# Designing a nanobody against ferrous iron transport protein A

Target, ferrous iron transport protein A (Bacteroidota/Chlorobiota group): MPLHRTKKGQRIRIHSMPHGPLRAQFIRMGISEGDSATCFERLPGGTVVLQKNRQQIAIGRSLANEILIVIVDESKD

Starting nanobody, numbered sequentially along the chain: QVQLVESGGGSVQAGGSLRLSCAASGSTSSIYTVGWFRQAPGKEREGVAALLRSLGLTYYADSVKGRFTVSLDNAKNTVYLQMNSLKPEDTALYYCAASTERYLISLEPEDYDYWGQGTQVTVSA

Folding the sequences together gives this model.
């Protein structure tokens, strides 16, 4: 599902990212396909704040639509 | 307090190139993300490109990928938008915008705190 559809507090795993230089730059941040993060907050206009470790990045709606994720913390058993 | 001034707009024929400049002054050390936006008459303002200065992240709208490049000259506190292979549909008033959010990469106008007054780009067929 697109990252922009996540809700505050959900843990996610990045499934795919748009190809090109942006993907390489995210990898340098330690954010790559297969990595887990948390949706820390959602801002007006559809911007998603991801938290990974102690770092946060705010990703606008358009880019959040291009990042596909899987929810990894939906089952509590 | 941040002031943004765009320049470099003008008229060109389709296939041509222009380079826009966004010069920042004031409290520019608090500016982490710069975005380029455009608005054609009767249309909504749309994000074109964004640059997160601290990480060197760039992001482009699909309509301009491969044709536009955003770059930064830290010494001049100036951000550039190189526009190549221009099309008539690129005709718009182009704005630069800046955000004080430490880690933001976004083409959404709502995420930006400071705005320039715009520079006109006109591309004739």
């Amino acid at each position: 599902m697109p990252l922009h559809r996540t809700k505050k507090g959900q843990r996610i795993r990045i499934h795919s990212m748009p190809h090109g230089p942006l993907r390489a730059q995210f990898i340098r941040m330690g954010i790559s396909e297969g990595d887990s993060a948390t949706c820390f907050e959602r801002l007006p206009g559809g911007t998603v704040v991801l938290q990974k470790n102690r770092q946060q990045i705010a990703i606008g709606r358009s880019l959040a639509n291009e990042i596909l994720i899987v929810i990894v913390d939906e089952s509590k058993d | 307090q941040v002031q943004l001034v765009e320049s470099g707009g003008g008229s060109v024929q389709a296939g041509g190139s222009l380079r826009l400049s966004c010069a920042a002054s004031g409290s520019t050390s608090s500016i982490y993300t710069v975005g380029w936006f455009r608005q054609a008459p009767g249309k909504e303002r749309e994000g074109v490109a964004a640059l997160l200065r601290s990480l060197g992240l760039t992001y482009y709208a699909d309509s301009v990928k491969g044709r536009f490049t955003v770059s930064l000259d830290n010494a001049k506190n100036t951000v550039y938008l190189q526009m190549n292979s221009l099309k008539p549909e690129d005709t718009a008033l182009y704005y630069c915008a800046a955000s004080t959010e430490r880690y933001l990469i976004s083409l959404e106008p709502e995420d930006y705190d400071y705005w320039g007054q715009g520079t006109q780009v006109t591309v004739s067929a």

Every structure and outcome here comes from prediction, and none has been confirmed by experiment.

## Trial 1: Y59N/I105P

Problem: For predicted binding, is the nanobody's Y59N/I105P variant an upgrade or a downgrade?

Solution: A large downgrade, with no reliable placement on the target. In the starting design, Y59 in CDR2 touches and hydrogen-bonds to target S62, L63 and E66, while I105 in CDR3 pairs its backbone with target A58 and G60. Asparagine has less reach and proline has no backbone NH, so either could be responsible. The starting sequence remains the working design.

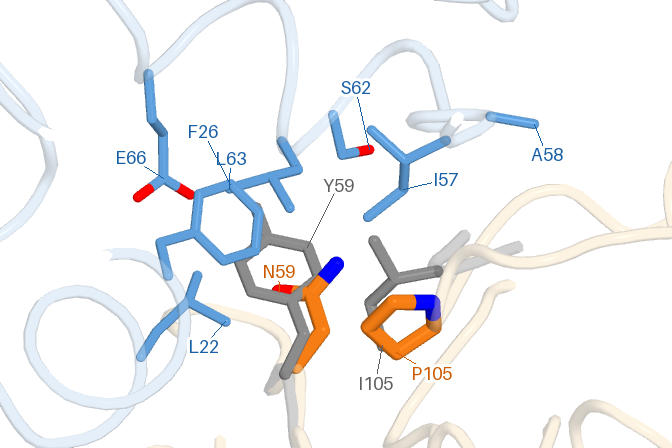
Y59N/I105P overlaid on the earlier pose near target F26, A58, L63 and E66, with old side chains gray, new ones orange and target residues blue. Dashes in these pictures mark polar contacts in a single prediction; a bond that most other predictions lack is treated as absent in the text.

## Trial 2: L55Y/Y103I

Problem: Would L55Y/Y103I strengthen the predicted grip?

Solution: Yes, it does. In CDR2, Y55 keeps leucine's contact with target M29 and adds a hydrogen bond to target Q55. In CDR3, I103 retains target I57 and the backbone pairing with A58, trading Q56 for M29 and Q55. Binder I105 also shifts from target I59 to F26 and M29. Better burial of this nonpolar patch may explain the gain, and both substitutions enter the working design.

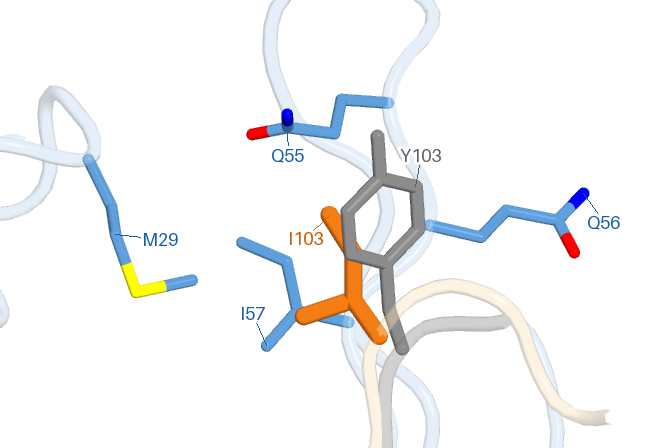
Y103I beside target M29, Q55, Q56 and I57.

## Trial 3: L52N/I103T

Problem: Does the modelled L52N/I103T variant hold on more tightly?

Solution: Seemingly not; its grip loosens. L52 in CDR2 rests against target M29, whereas N52 finds no lasting partner. T103 adds a hydrogen bond to the target's A58 backbone but lets go of M29 and Q55. These smaller, polar residues probably cover the methionine less well, and neither is kept.

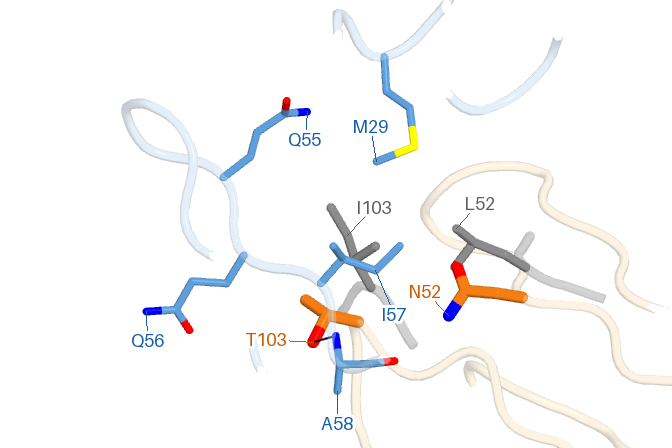
L52N/I103T with target M29, Q55, I57 and A58.

## Trial 4: Y55L/G56I

Problem: If the binder carried Y55L/G56I, would its predicted binding get stronger?

Solution: No, it would weaken sharply, and the complex becomes uncertain. Leucine cannot make Y55's hydrogen bond to target Q55, but it was accommodated in the starting design. That casts suspicion on replacing G56, which grazes target Q25, with a bulky, branched residue that may strain CDR2. The pair leaves this unproven and is dropped.

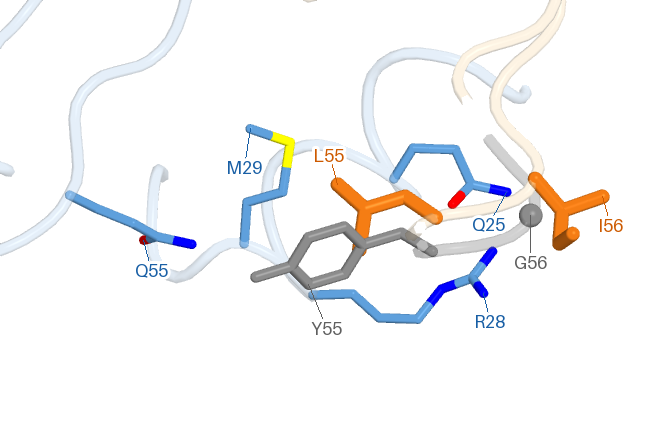
Y55L/G56I near target Q25, R28, M29 and Q55.

## Trial 5: E108Q

Problem: If we introduce E108Q, should we expect the binder to improve?

Solution: No, expect a steep decline, with no dependable binding geometry. E108 in CDR3 forms a salt bridge with target R61 and hydrogen-bonds to the side chain and backbone of target S62. Glutamine is similar in size but neutral, suggesting that this site prefers a carboxylate. E108 stays.

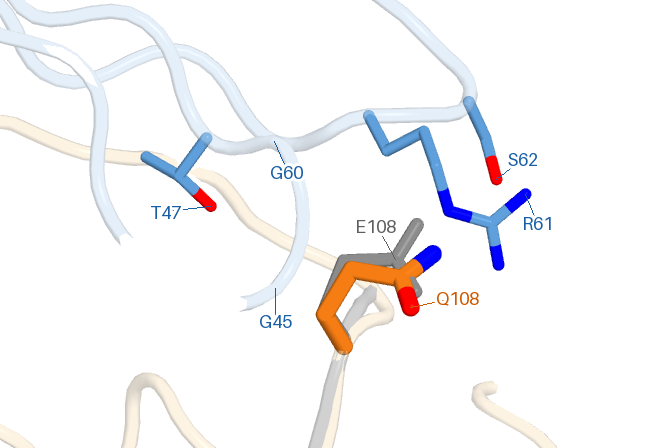
E108Q superimposed on the earlier pose beside target G60, R61 and S62.

## Trial 6: L57V/I103R

Problem: Is L57V/I103R a predicted upgrade or downgrade?

Solution: An upgrade. V57 in CDR2 keeps target Q25 and exchanges L22 and F26 for M29. R103 preserves the contact with target I57 and the A58 pairing, adding hydrogen bonds to Q55 and the M29 backbone, while binder Y55 gives up its bond to Q55. Arginine's long stem and polar tip plausibly suit this mixed surface, though valine may share the credit. Both are carried forward.

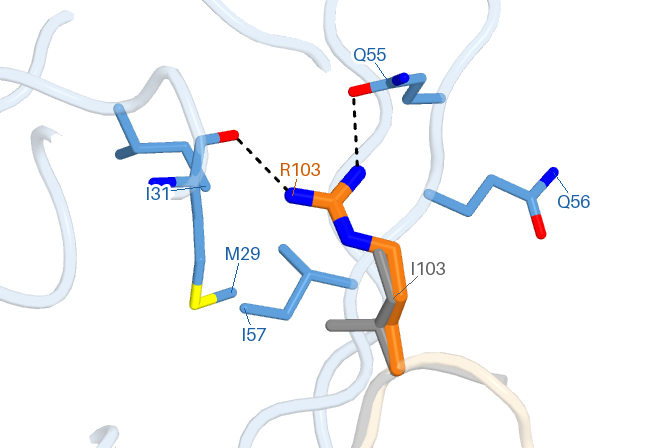
I103R among target M29, I31, Q55 and I57.

## Trial 7: E101R

Problem: Would E101R strengthen the binder's modelled hold?

Solution: Yes, predicted binding improves. E101 in CDR3 only skims target A58, whereas the longer arginine settles against it, which may account for the gain. Binder E108 loses its salt bridge to target R61, so that ion pair alone is unlikely to explain the value of the glutamate. R101 joins the working design.

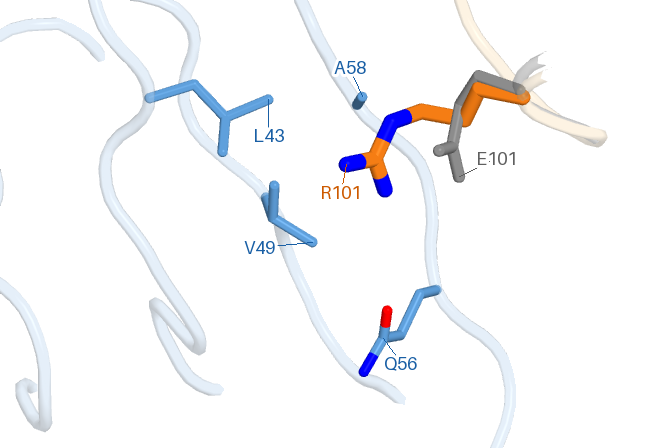
E101R near target L43, V49, Q56 and A58.

## Trial 8: S106D

Problem: Is the S106D variant predicted to cling more tightly?

Solution: Seemingly not; its grip loosens greatly, and the model cannot place it with confidence. S106 in CDR3 makes only glancing contact with target T47 and G60, which does little to explain such a loss. Perhaps a larger, charged group fits poorly just after I105 and its backbone pairing. Serine stays.

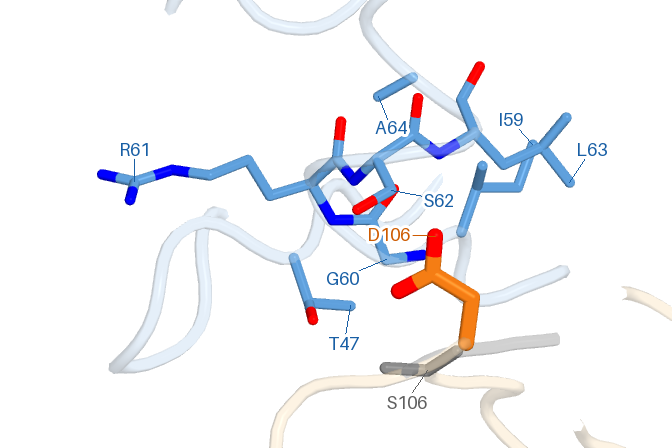
S106D laid over the earlier pose near target T47, G60 and R61.

## Trial 9: G56D/I105L

Problem: With G56D/I105L, would the computed binding get stronger?

Solution: No, it would weaken instead. D56 merely brushes target Q25 and R28, forming no salt bridge. L105 keeps the backbone pairing and target L63 but loses F26 and M29, and binder Y59 loses contact with target S62 and its bond to the L63 backbone. Leucine's different branching may fit this hydrophobic patch less well, although D56 could also contribute. Neither is retained.

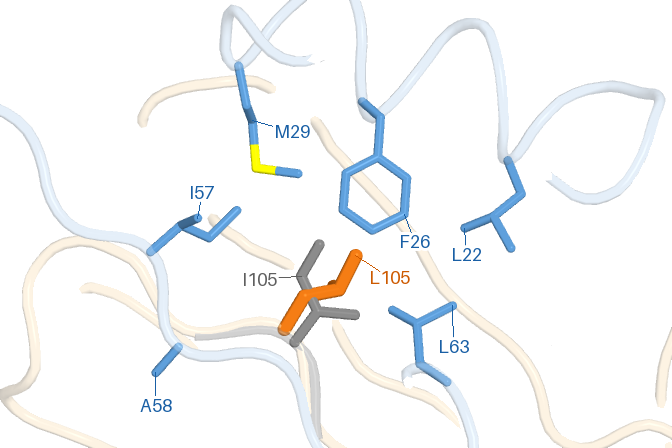
I105L with target F26, M29, A58 and L63.

## Trial 10: L52I/Y59G

Problem: Should we expect L52I/Y59G to improve the binder?

Solution: No, expect a severe decline, with no trustworthy complex. L52 now only grazes target M29, but Y59 lies against target S62 and L63 and hydrogen-bonds to E66 and the L63 backbone. Glycine removes that whole side chain, making it the likelier cause, though the two effects are not separated. The working design stands.

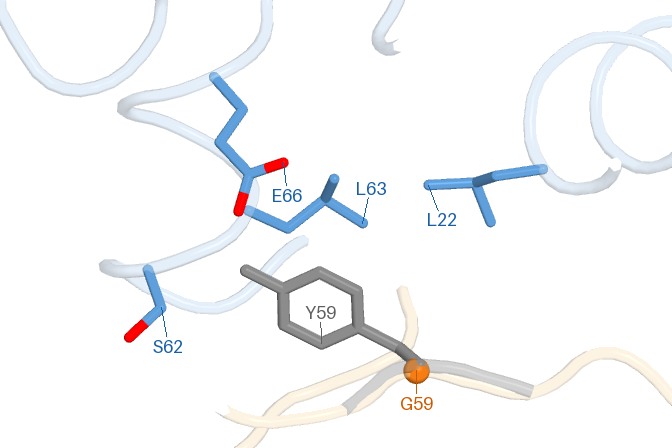
Y59G mapped onto the earlier pose by target L22, S62, L63 and E66.

## Trial 11: R101N

Problem: For predicted binding, is R101N a step up or a step down?

Solution: A step down. Asparagine hardly reaches target A58, and the design fares worse even though binder E108 regains its salt bridge with target R61. Glutamate also made little contact at 101, so arginine's reach may be what helps, with a role for its charge still possible. R101 stays.

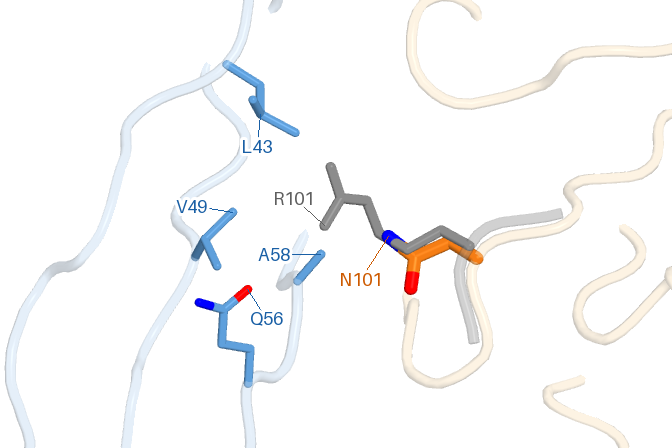
R101N beside target L43, V49, Q56 and A58.

## Trial 12: L104R/D111L

Problem: Would L104R/D111L firm up the predicted grip?

Solution: No, it weakens it greatly, leaving the binding mode unresolved. In CDR3, L104 leans on target A58, and D111 touches and hydrogen-bonds to target T47. The pair puts a charge at a nonpolar contact and removes a hydrogen-bonding side chain from a polar one. Either mismatch could matter, and both are discarded.

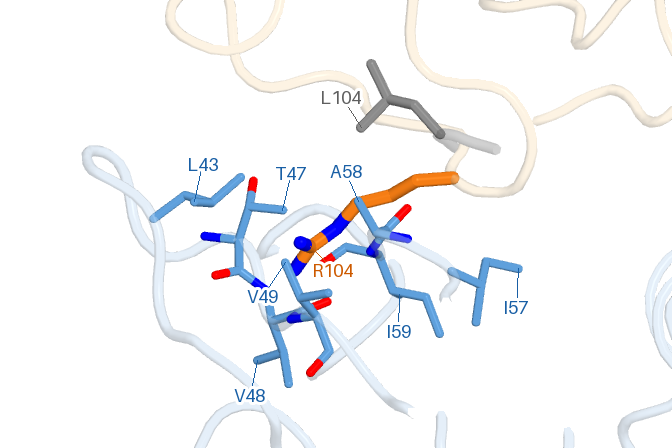
L104R overlaid on the earlier pose near target L43, T47, V49 and A58.

## Trial 13: T58K/I105L

Problem: Does the modelled T58K/I105L variant hold the target more firmly?

Solution: Seemingly not; its grip is far looser. T58 in CDR2 lightly touches target L22 and Q25, and K58 gains a backbone hydrogen bond to Q25. However, L105 again loses target F26 and M29, and binder Y59 again loses some of its hold. The repetition suggests that isoleucine fits better, but the contacts do not explain the steeper fall with this pair. Neither is kept.

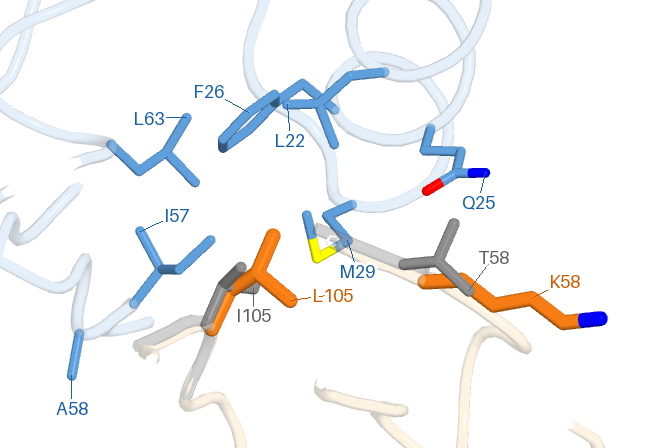
T58K/I105L with target L22, Q25, F26, M29 and L63.

## Trial 14: Y55F

Problem: If the binder carried Y55F, would its predicted binding get stronger?

Solution: No, it would stay about the same. Phenylalanine lies against target R28 and M29 just as tyrosine does, although binder R103 loses its bond to the target's M29 backbone. The hydroxyl appears dispensable in this setting. With no clear gain, Y55 remains.

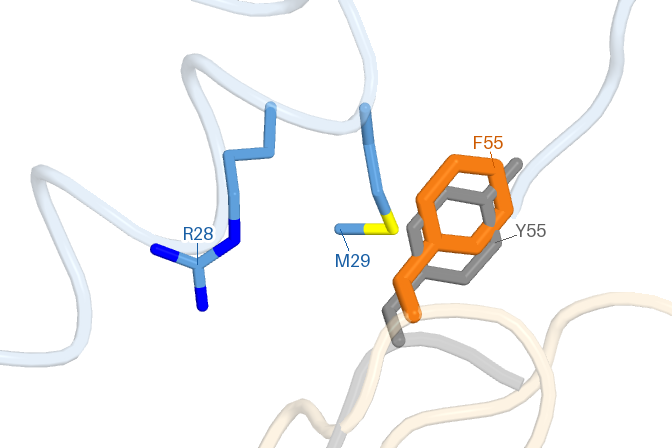
Y55F beside target R28 and M29.

## Trial 15: R101I/L104P

Problem: If we introduce R101I/L104P, should we expect an improvement?

Solution: No, expect a large decline, with no settled position on the target. R101 and L104 both rest on target A58. Isoleucine shortens the reach from 101, while proline may distort the backbone between R103 and I105, which both pair with the target. Their effects cannot be separated, and the working design is unchanged.

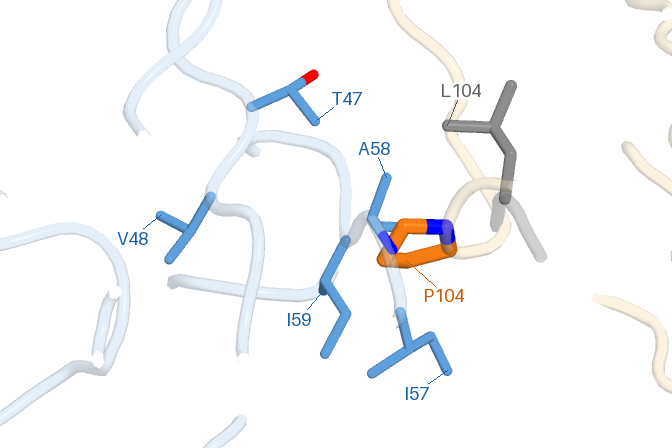
L104P superimposed on the earlier pose near target T47, I57, A58 and I59.

## Trial 16: Y55V

Problem: Is Y55V an upgrade or a downgrade for predicted binding?

Solution: A downgrade. Valine makes a backbone hydrogen bond to target R28 but loses the ring's contact with R28 and M29. Binder T58 gains bonds to target Q25, yet R103 loses its bond to target Q55 and I105 leaves target F26. Since phenylalanine is tolerated, a broad side chain seems to be what counts. Y55 stays.

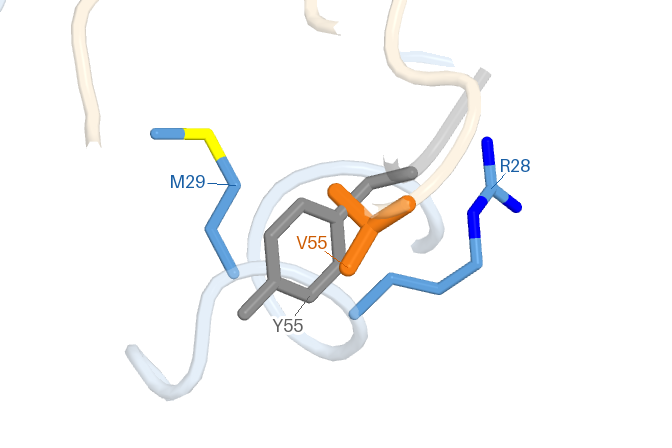
Y55V beside target R28 and M29.

## The resulting design

The best design carries L55Y/L57V/E101R/Y103R. It is predicted to bind far better than the starting nanobody, with a confidently modelled interface.

Its sequence: QVQLVESGGGSVQAGGSLRLSCAASGSTSSIYTVGWFRQAPGKEREGVAALLRSYGVTYYADSVKGRFTVSLDNAKNTVYLQMNSLKPEDTALYYCAASTRRRLISLEPEDYDYWGQGTQVTVSA

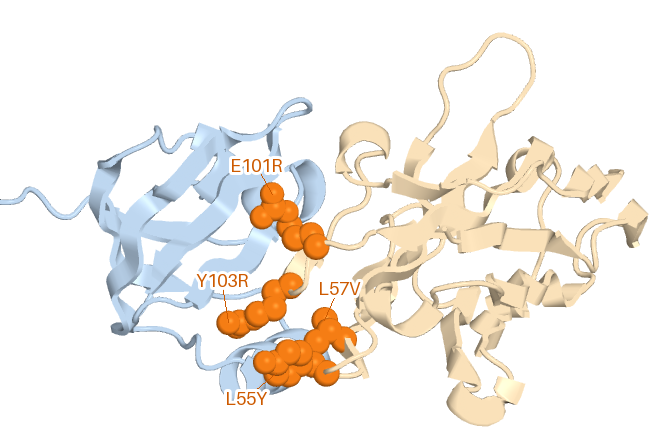
The whole final complex, with the target pale blue, the binder pale orange and side chains that differ from the start as orange spheres.

## What this target wants

The predictions favor a CDR3 that pairs its backbone with target A58 and G60 through binder positions 103 and 105. Isoleucine at 105 covers target F26, M29 and L63, while arginine at 103 combines contact with target I57 and hydrogen bonds to Q55 and M29. They also favor a long arginine at 101 against target A58, a small serine at 106 and glutamate at 108 beside target R61. L104 and D111 appear worth keeping, though each was changed only in pairs.

In CDR2, the favored residues are an aromatic at 55 over target R28 and M29, and tyrosine at 59 reaching target S62, L63 and E66. Valine at 57 accompanies an improvement, without separate evidence of its contribution.

The predictions argue directly against valine at 55, asparagine at 101, aspartate at 106 and glutamine at 108. On the weaker evidence of paired substitutions, they discourage proline at 104 or 105, leucine at 105, replacing G56, shrinking Y59 and putting short polar side chains against target M29.